Client: The target is a 5'-deoxynucleotidase from Nitrososphaerota.

Target sequence: MISEFFFQIAELKKLPRSGWKIKVGLENSESVAEHSYMMSVMSMVLSDMKSLDSEKVLKMAILHDWAESKIGDFMPEQIGYDKKSELENYAMSEILESLPQKIQNDYQNIWDEFLSRETPESKLVYELDKLEMALQAKIYEKDVDPEKVKPFIISAVEQIIDPDVKKVLMDILK

Starting binder: HRKLTPRERARRRRKRRFRRLFAPSIKVMKAYMAKVMAGEATAEDKRKFDAEADRLYQIVVAAKKAVEALEQ

A model of the two together, with the target as the first chain:
Amino acid sequence: MISEFFFQIAELKKLPRSGWKIKVGLENSESVAEHSYMMSVMSMVLSDMKSLDSEKVLKMAILHDWAESKIGDFMPEQIGYDKKSELENYAMSEILESLPQKIQNDYQNIWDEFLSRETPESKLVYELDKLEMALQAKIYEKDVDPEKVKPFIISAVEQIIDPDVKKVLMDILK
Amino acid sequence: HRKLTPRERARRRRKRRFRRLFAPSIKVMKAYMAKVMAGEATAEDKRKFDAEADRLYQIVVAAKKAVEALEQ
């Protein structure tokens, strides 16, 4: 039932981003849903600017953390990249089963493309995940010890290579 | 309203079985995260988390092999 899918995804509204609490000690960090909303905003603007497939980029950004509604937001340091990836793939498969078959296949293909990082669209969404992290770090910088958010900013600087995304990052960091 | 083939029914049964096994381990892993978020996680809690994560990983790998065998 499609309503079961909506109830499942709605859990992201209550799921805090664990990295902020664990690494920075924030008591009331953004939710995964709030992170995904900001990624969707960035995805819409940047994919349109870059003349990419904006429909696919938006869907990819929206669905990239759906698996966390079932398994939670585990950091790679807690579980390991390979195990996290396999658990996310299983969780995504379970989530999509509530949807009509036609769109299950489409969303599965978008998820697989996201994980591949082989297309311009998937590479953009990957970097926007880091850009949103850097934006949020700058927002929190006023409320916490700046040294605690600095690793998130450094990580974004190191991992963002697309010139358009990097320009926005450098403007955010000013 | 097409009847499922015997192969399709077997695939559904395997998926349902693995779902039953998956949810309990996720519950344990989420309970660990709640302790981490509260600053209350112990080394024993981490060992239990690692064991459940390993168990789930093996279940998922076994499920992938079973599905691949049916599709040949």

Consultant: All structures and effects on binding discussed here are computed predictions, not measurements.

Client: How does the binder fare with K15L, F49K and K64F?

Consultant: It underperforms the starting design in silico. Binder Lys15 and Lys64 originally form salt bridges with target Glu97 and Glu86, while Phe49 rests against target Phe74, Gln78 and Ile79. The variant cannot be placed reliably. Removing both charge pairs and putting a charge into a largely nonpolar contact could each contribute.

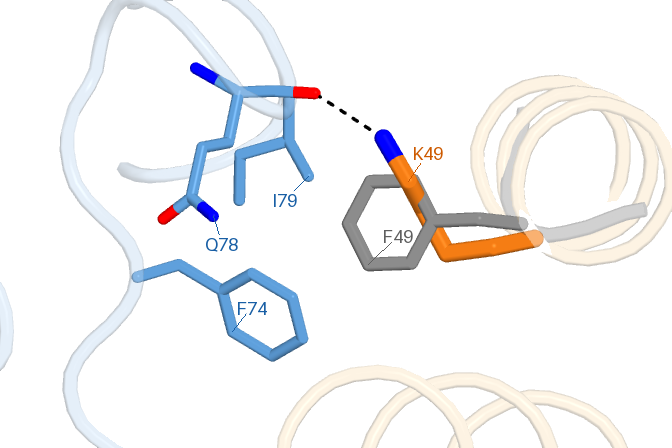
F49K is shown with the old side chain in gray, the new one in orange, and target Phe74, Gln78 and Ile79 in blue. Each close-up shows one of several predicted models, with close polar atoms joined by dashes; the discussion ignores those that don't recur across predictions.

Client: What about A43K, D54L and Y57F?

Consultant: This variant also underperforms in silico, so the start remains the running best. Binder Ala43 has no regular partner, but Asp54 pairs with target Lys83, and Tyr57 lies against target Lys83 and Glu86. The new binding geometry is uncertain. Losing a carboxylate and a hydroxyl may suit that charged patch poorly.

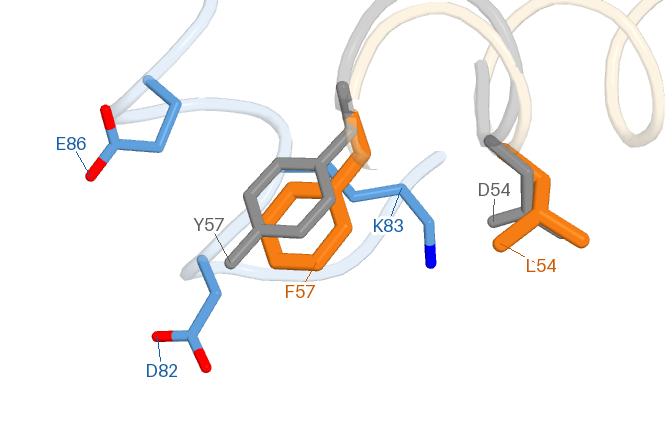
Y57F and D54L are shown with target Asp82, Lys83 and Glu86.

Client: And R19K with F49Y?

Consultant: In silico, the pair underperforms and is dropped. Both edits are conservative, yet no dependable arrangement emerges. Lysine may not reproduce binder Arg19's salt bridge to target Glu94, or the added hydroxyl may fit badly near target Phe74 and Ile79.

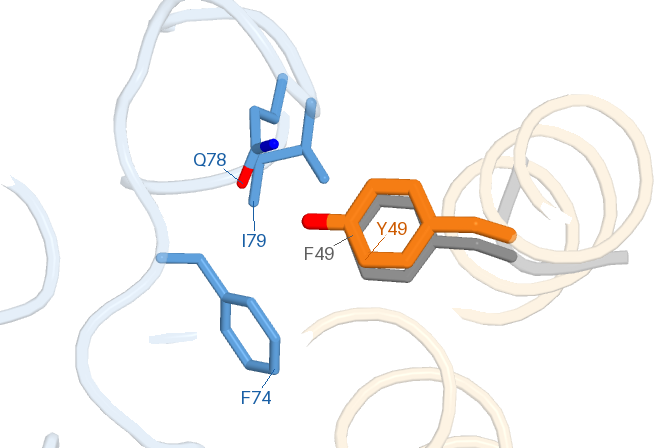
F49Y appears beside target Phe74, Gln78 and Ile79.

Client: What do R19H and D54E do?

Consultant: They come out about level in silico, and the running best stays. Binder His19 gives up the bridge to target Glu94, while Glu54 keeps the one to target Lys83 and also leans against it. Arg19 therefore seems replaceable here, although a gain at one position could mask a loss at the other.

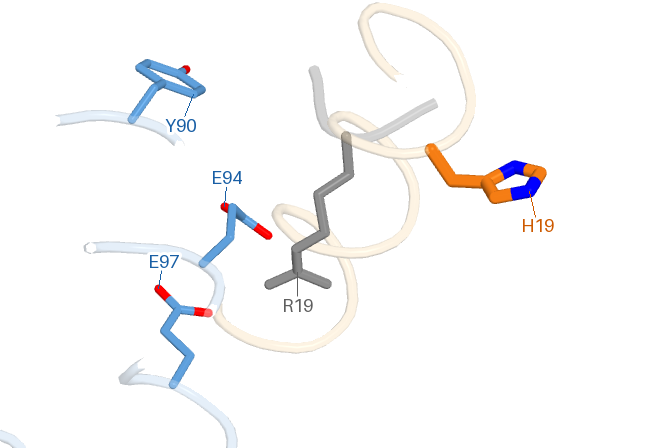
R19H is shown with target Tyr90, Glu94 and Glu97.

Client: How about M33Q, K46A and E68R?

Consultant: This variant outperforms the start in silico and becomes the running best. Binder Met33 simply sits against target Phe74 and Gln78. Gln33 keeps the Phe74 contact and hydrogen-bonds to target Gln78 and the Asp73 backbone. K46A removes a glancing contact with target Gln78, and binder position 68 has no lasting contact either way. An amide satisfying polar groups is the likeliest explanation, though no variant isolates it.

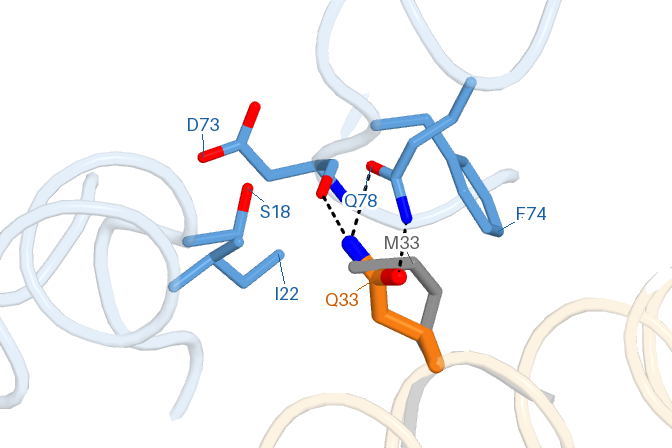
M33Q is shown among target Ser18, Ile22, Asp73, Phe74 and Gln78.

Client: What happens on adding A53F?

Consultant: It underperforms the running best in silico and is not kept. In this design, binder Ala53 has no consistent partner. Phe53 reaches target Ile79, Lys83 and Leu87, but binder Phe49 loses touch with target Gln78. The larger ring may gain its contacts by disturbing its neighbor.

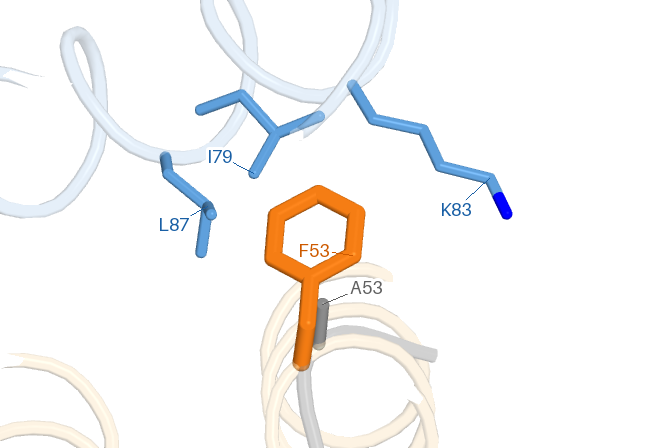
A53F is shown with target Ile79, Lys83 and Leu87.

Client: And A53F together with V61R?

Consultant: That combination underperforms in silico too, leaving the running best unchanged. Binder Phe53 meets target Ile79 and Lys83, while Arg61, like the valine it replaces, finds no stable partner. Binder Gln33 gains a hydrogen bond to target Ser18, but Phe49 again parts from target Gln78, which suggests the same local disturbance.

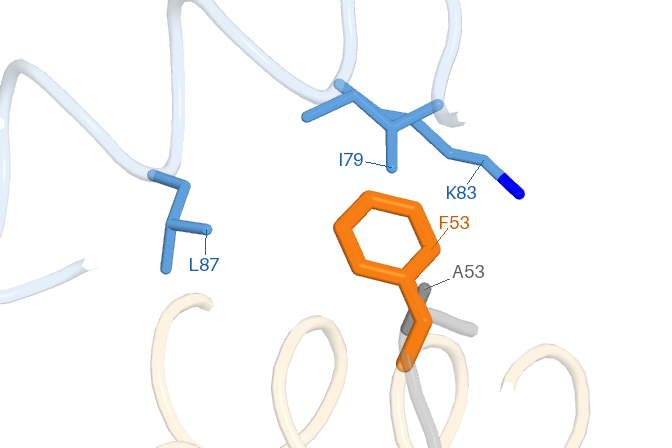
A53F appears beside target Ile79, Lys83 and Leu87.

Client: What comes of R19M and Q33R?

Consultant: The variant underperforms by a wide margin in silico and is discarded. In the running best, binder Arg19 bridges to target Glu94 and Glu97, which methionine cannot do. Arginine may also be too long for binder Gln33's hydrogen-bonding site. With no trustworthy model of the new complex, neither edit can be singled out.

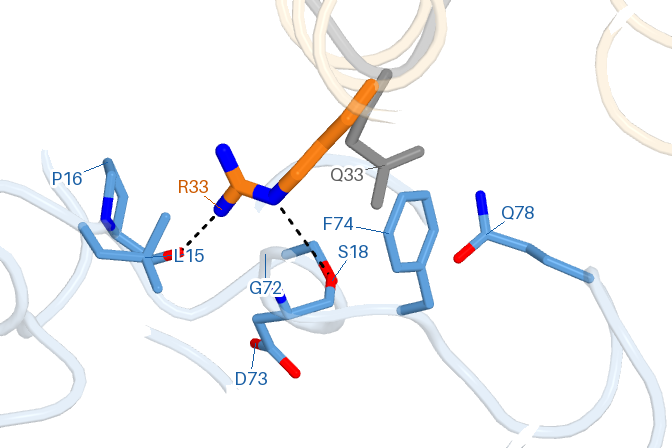
Q33R is shown with target residues including Ser18, Asp73, Phe74 and Gln78.

Client: How do S25L and Y32F fare?

Consultant: They greatly outperform the running best in silico, and both carry forward. Binder Ser25 has no settled contact, whereas Leu25 nestles against target Leu87. Phe32 only grazes target Gln78, as the tyrosine does. Binder Phe22 and Ile26 also gain contact with target Leu87, and Arg19 with target Tyr90. Meanwhile, binder Phe49 leaves target Phe74 and Gln78, and Leu56 leaves target Leu87. A nonpolar cluster between the binder's first helix and target Leu87 plausibly drives the gain, but Y32F may share the credit.

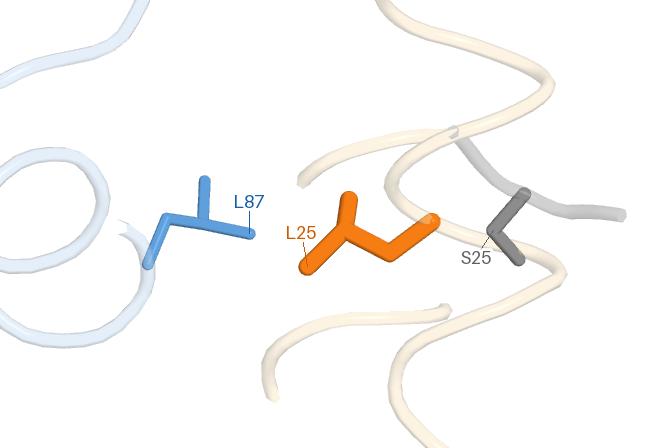
S25L is shown with target Leu87.

Client: What about P24Q and V61R?

Consultant: In silico this variant outperforms the running best and replaces it. Binder Arg61 now forms a salt bridge with target Glu86, where valine has no regular contact. Neither residue at binder position 24 engages the target, though removing proline may regularize the first helix. Along that helix, Phe18 picks up target Tyr90 and Glu94, and Phe22 picks up target Ile71. Binder Arg19 and Ile26 lose target Tyr90, and Ile26 also loses target Leu87. Since Arg61 makes no bridge in the earlier variant, its role appears to depend on context.

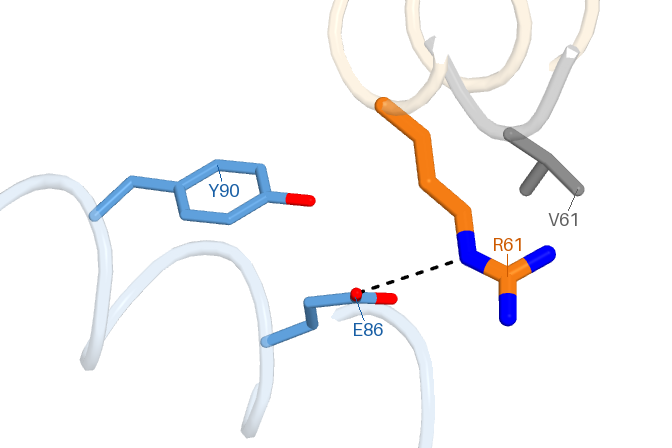
V61R is shown with target Glu86 and Tyr90.

Client: And Y57R with R61Q?

Consultant: The pair underperforms in silico, so neither edit stays. Binder Tyr57 lies against target Lys83, Glu86 and Leu87 and hydrogen-bonds to Glu86. Arg57 makes a salt bridge to that glutamate, but loses Leu87 and brings positive charge close to Lys83. Binder Gln61 trades the salt bridge to target Glu86 for a hydrogen bond. Binder Lys30 gains target Ile71, while Leu25 slips off target Leu87. Repulsion and poorer packing probably outweigh the gains.

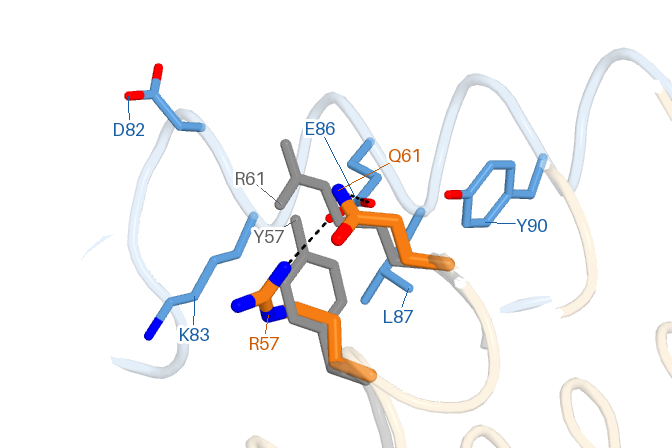
Y57R and R61Q appear with target residues including Lys83, Glu86 and Leu87.

Client: What does A53F do on the current running best?

Consultant: Here it outperforms in silico and is kept. Where alanine has no firm contact, binder Phe53 touches target Ile79, Lys83 and Leu87, just as in its first variant. Binder Tyr57 stops packing against target Glu86. The ring's own contacts do not explain the reversal. One possibility is that binder Phe49 has already left target Gln78, so the intervening edits have removed that cost.

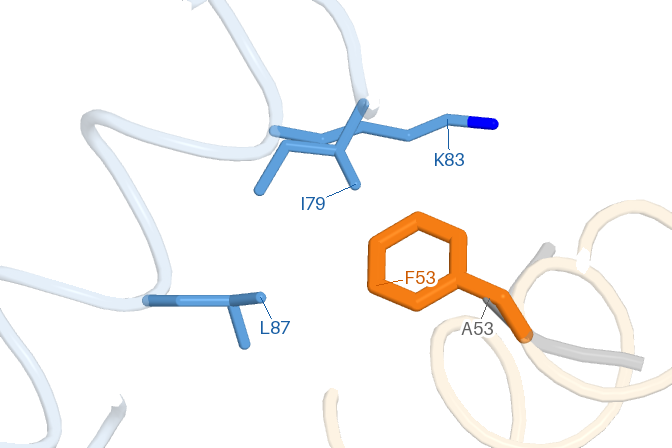
A53F is drawn with target Ile79, Lys83 and Leu87.

Client: How about K15M and Y57Q?

Consultant: This variant underperforms in silico, and the running best holds. Binder Met15 merely brushes target Glu94, in place of Lys15's salt bridge to target Glu97. Binder Gln57 retains the contact with target Lys83 and the hydrogen bond to Glu86, but misses Leu87. Either the lost charge pair or the missing aromatic surface could be responsible.

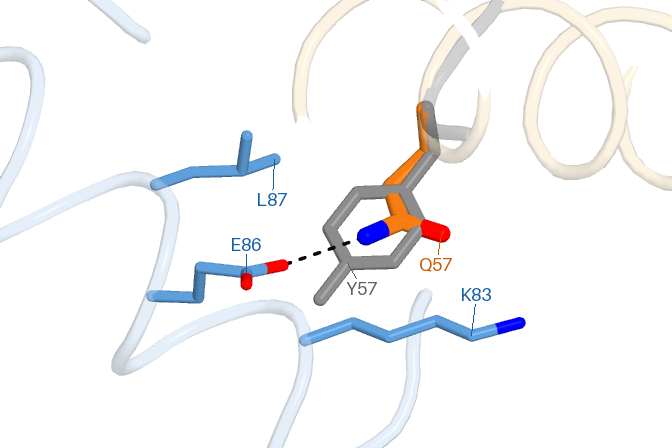
Y57Q is shown with target Lys83, Glu86 and Leu87.

Client: What happens with Q33E and V60P?

Consultant: They underperform heavily in silico and are set aside. The binder has no convincing placement, so the explanation rests on chemistry. Glutamate cannot donate hydrogen bonds as binder Gln33 can, and it brings negative charge toward target Asp73. Proline may distort the binder's second helix where Val60 meets target Tyr90.

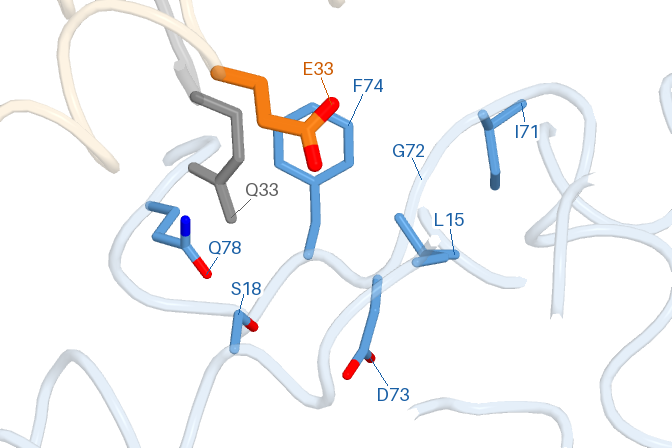
Q33E appears among target residues including Ser18, Asp73, Phe74 and Gln78.

Client: And F22I with K64L?

Consultant: In silico, the variant sharply underperforms and is not kept. Binder Phe22 spans target Lys70, Ile71, Tyr90, Ala91 and Glu94, whereas isoleucine reaches only Tyr90. Binder Leu64 skims target Glu86, instead of resting on target Tyr90 as lysine does. Packing also disappears between binder Arg19, Leu25 and Val60 and target Glu94, Leu87 and Tyr90, respectively. Losing the broad ring may loosen both helices, though K64L could contribute.

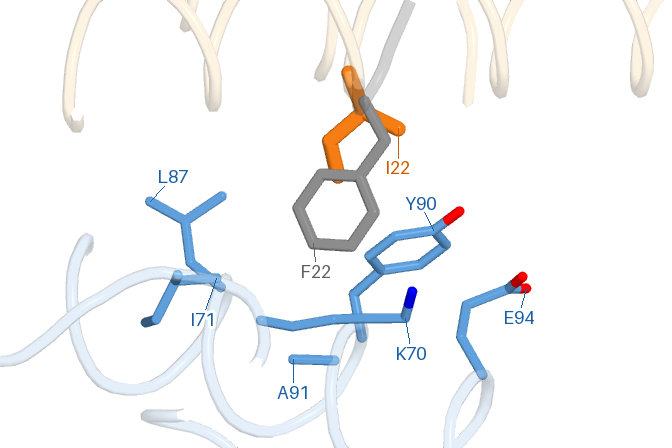
F22I is shown with target Lys70, Ile71, Leu87, Tyr90, Ala91 and Glu94.

Client: Which design is best overall?

Consultant: The one carrying P24Q, S25L, Y32F, M33Q, K46A, A53F, V61R and E68R. It far outperforms the start in silico, and its interface is confidently predicted.

Final sequence: HRKLTPRERARRRRKRRFRRLFAQLIKVMKAFQAKVMAGEATAEDARKFDAEFDRLYQIVRAAKKAVRALEQ

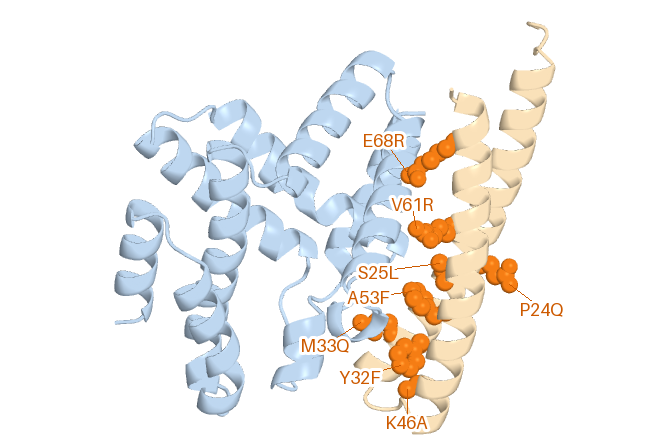
The whole final complex shows the target in pale blue and the binder in pale orange, with side chains that differ from the start as orange spheres.

Client: So what does this target want from a binder?

Consultant: The predictions favor a nonpolar core over target Ile71, Phe74, Ile79, Leu87 and Tyr90. The binder supplies it with aromatic Phe18, Phe22 and Phe49, alongside Leu25, Ile26, Met29 and Val60. Binder Phe53 helps only in the later background, so added bulk needs judging in context. Binder Val36 and Met37 cover the patch around target Ile22.

Around that core, they favor matched polar groups. These are a neutral amide at binder position 33 for target Gln78 and the Asp73 backbone, and a tyrosine at 57 that both packs and hydrogen-bonds. Positive side chains at binder 15, 19 and 61 face target Glu97, Glu94 and Glu86, and an acid at binder 54 faces target Lys83.

They disfavor variants that shrink the binder's ring at 22, put lysine or tyrosine at 49, place charge at 33 or 57, put proline at 60, or swap salt-bridging residues for nonpolar ones. Those cautions all come from combined edits, so the share of each remains uncertain.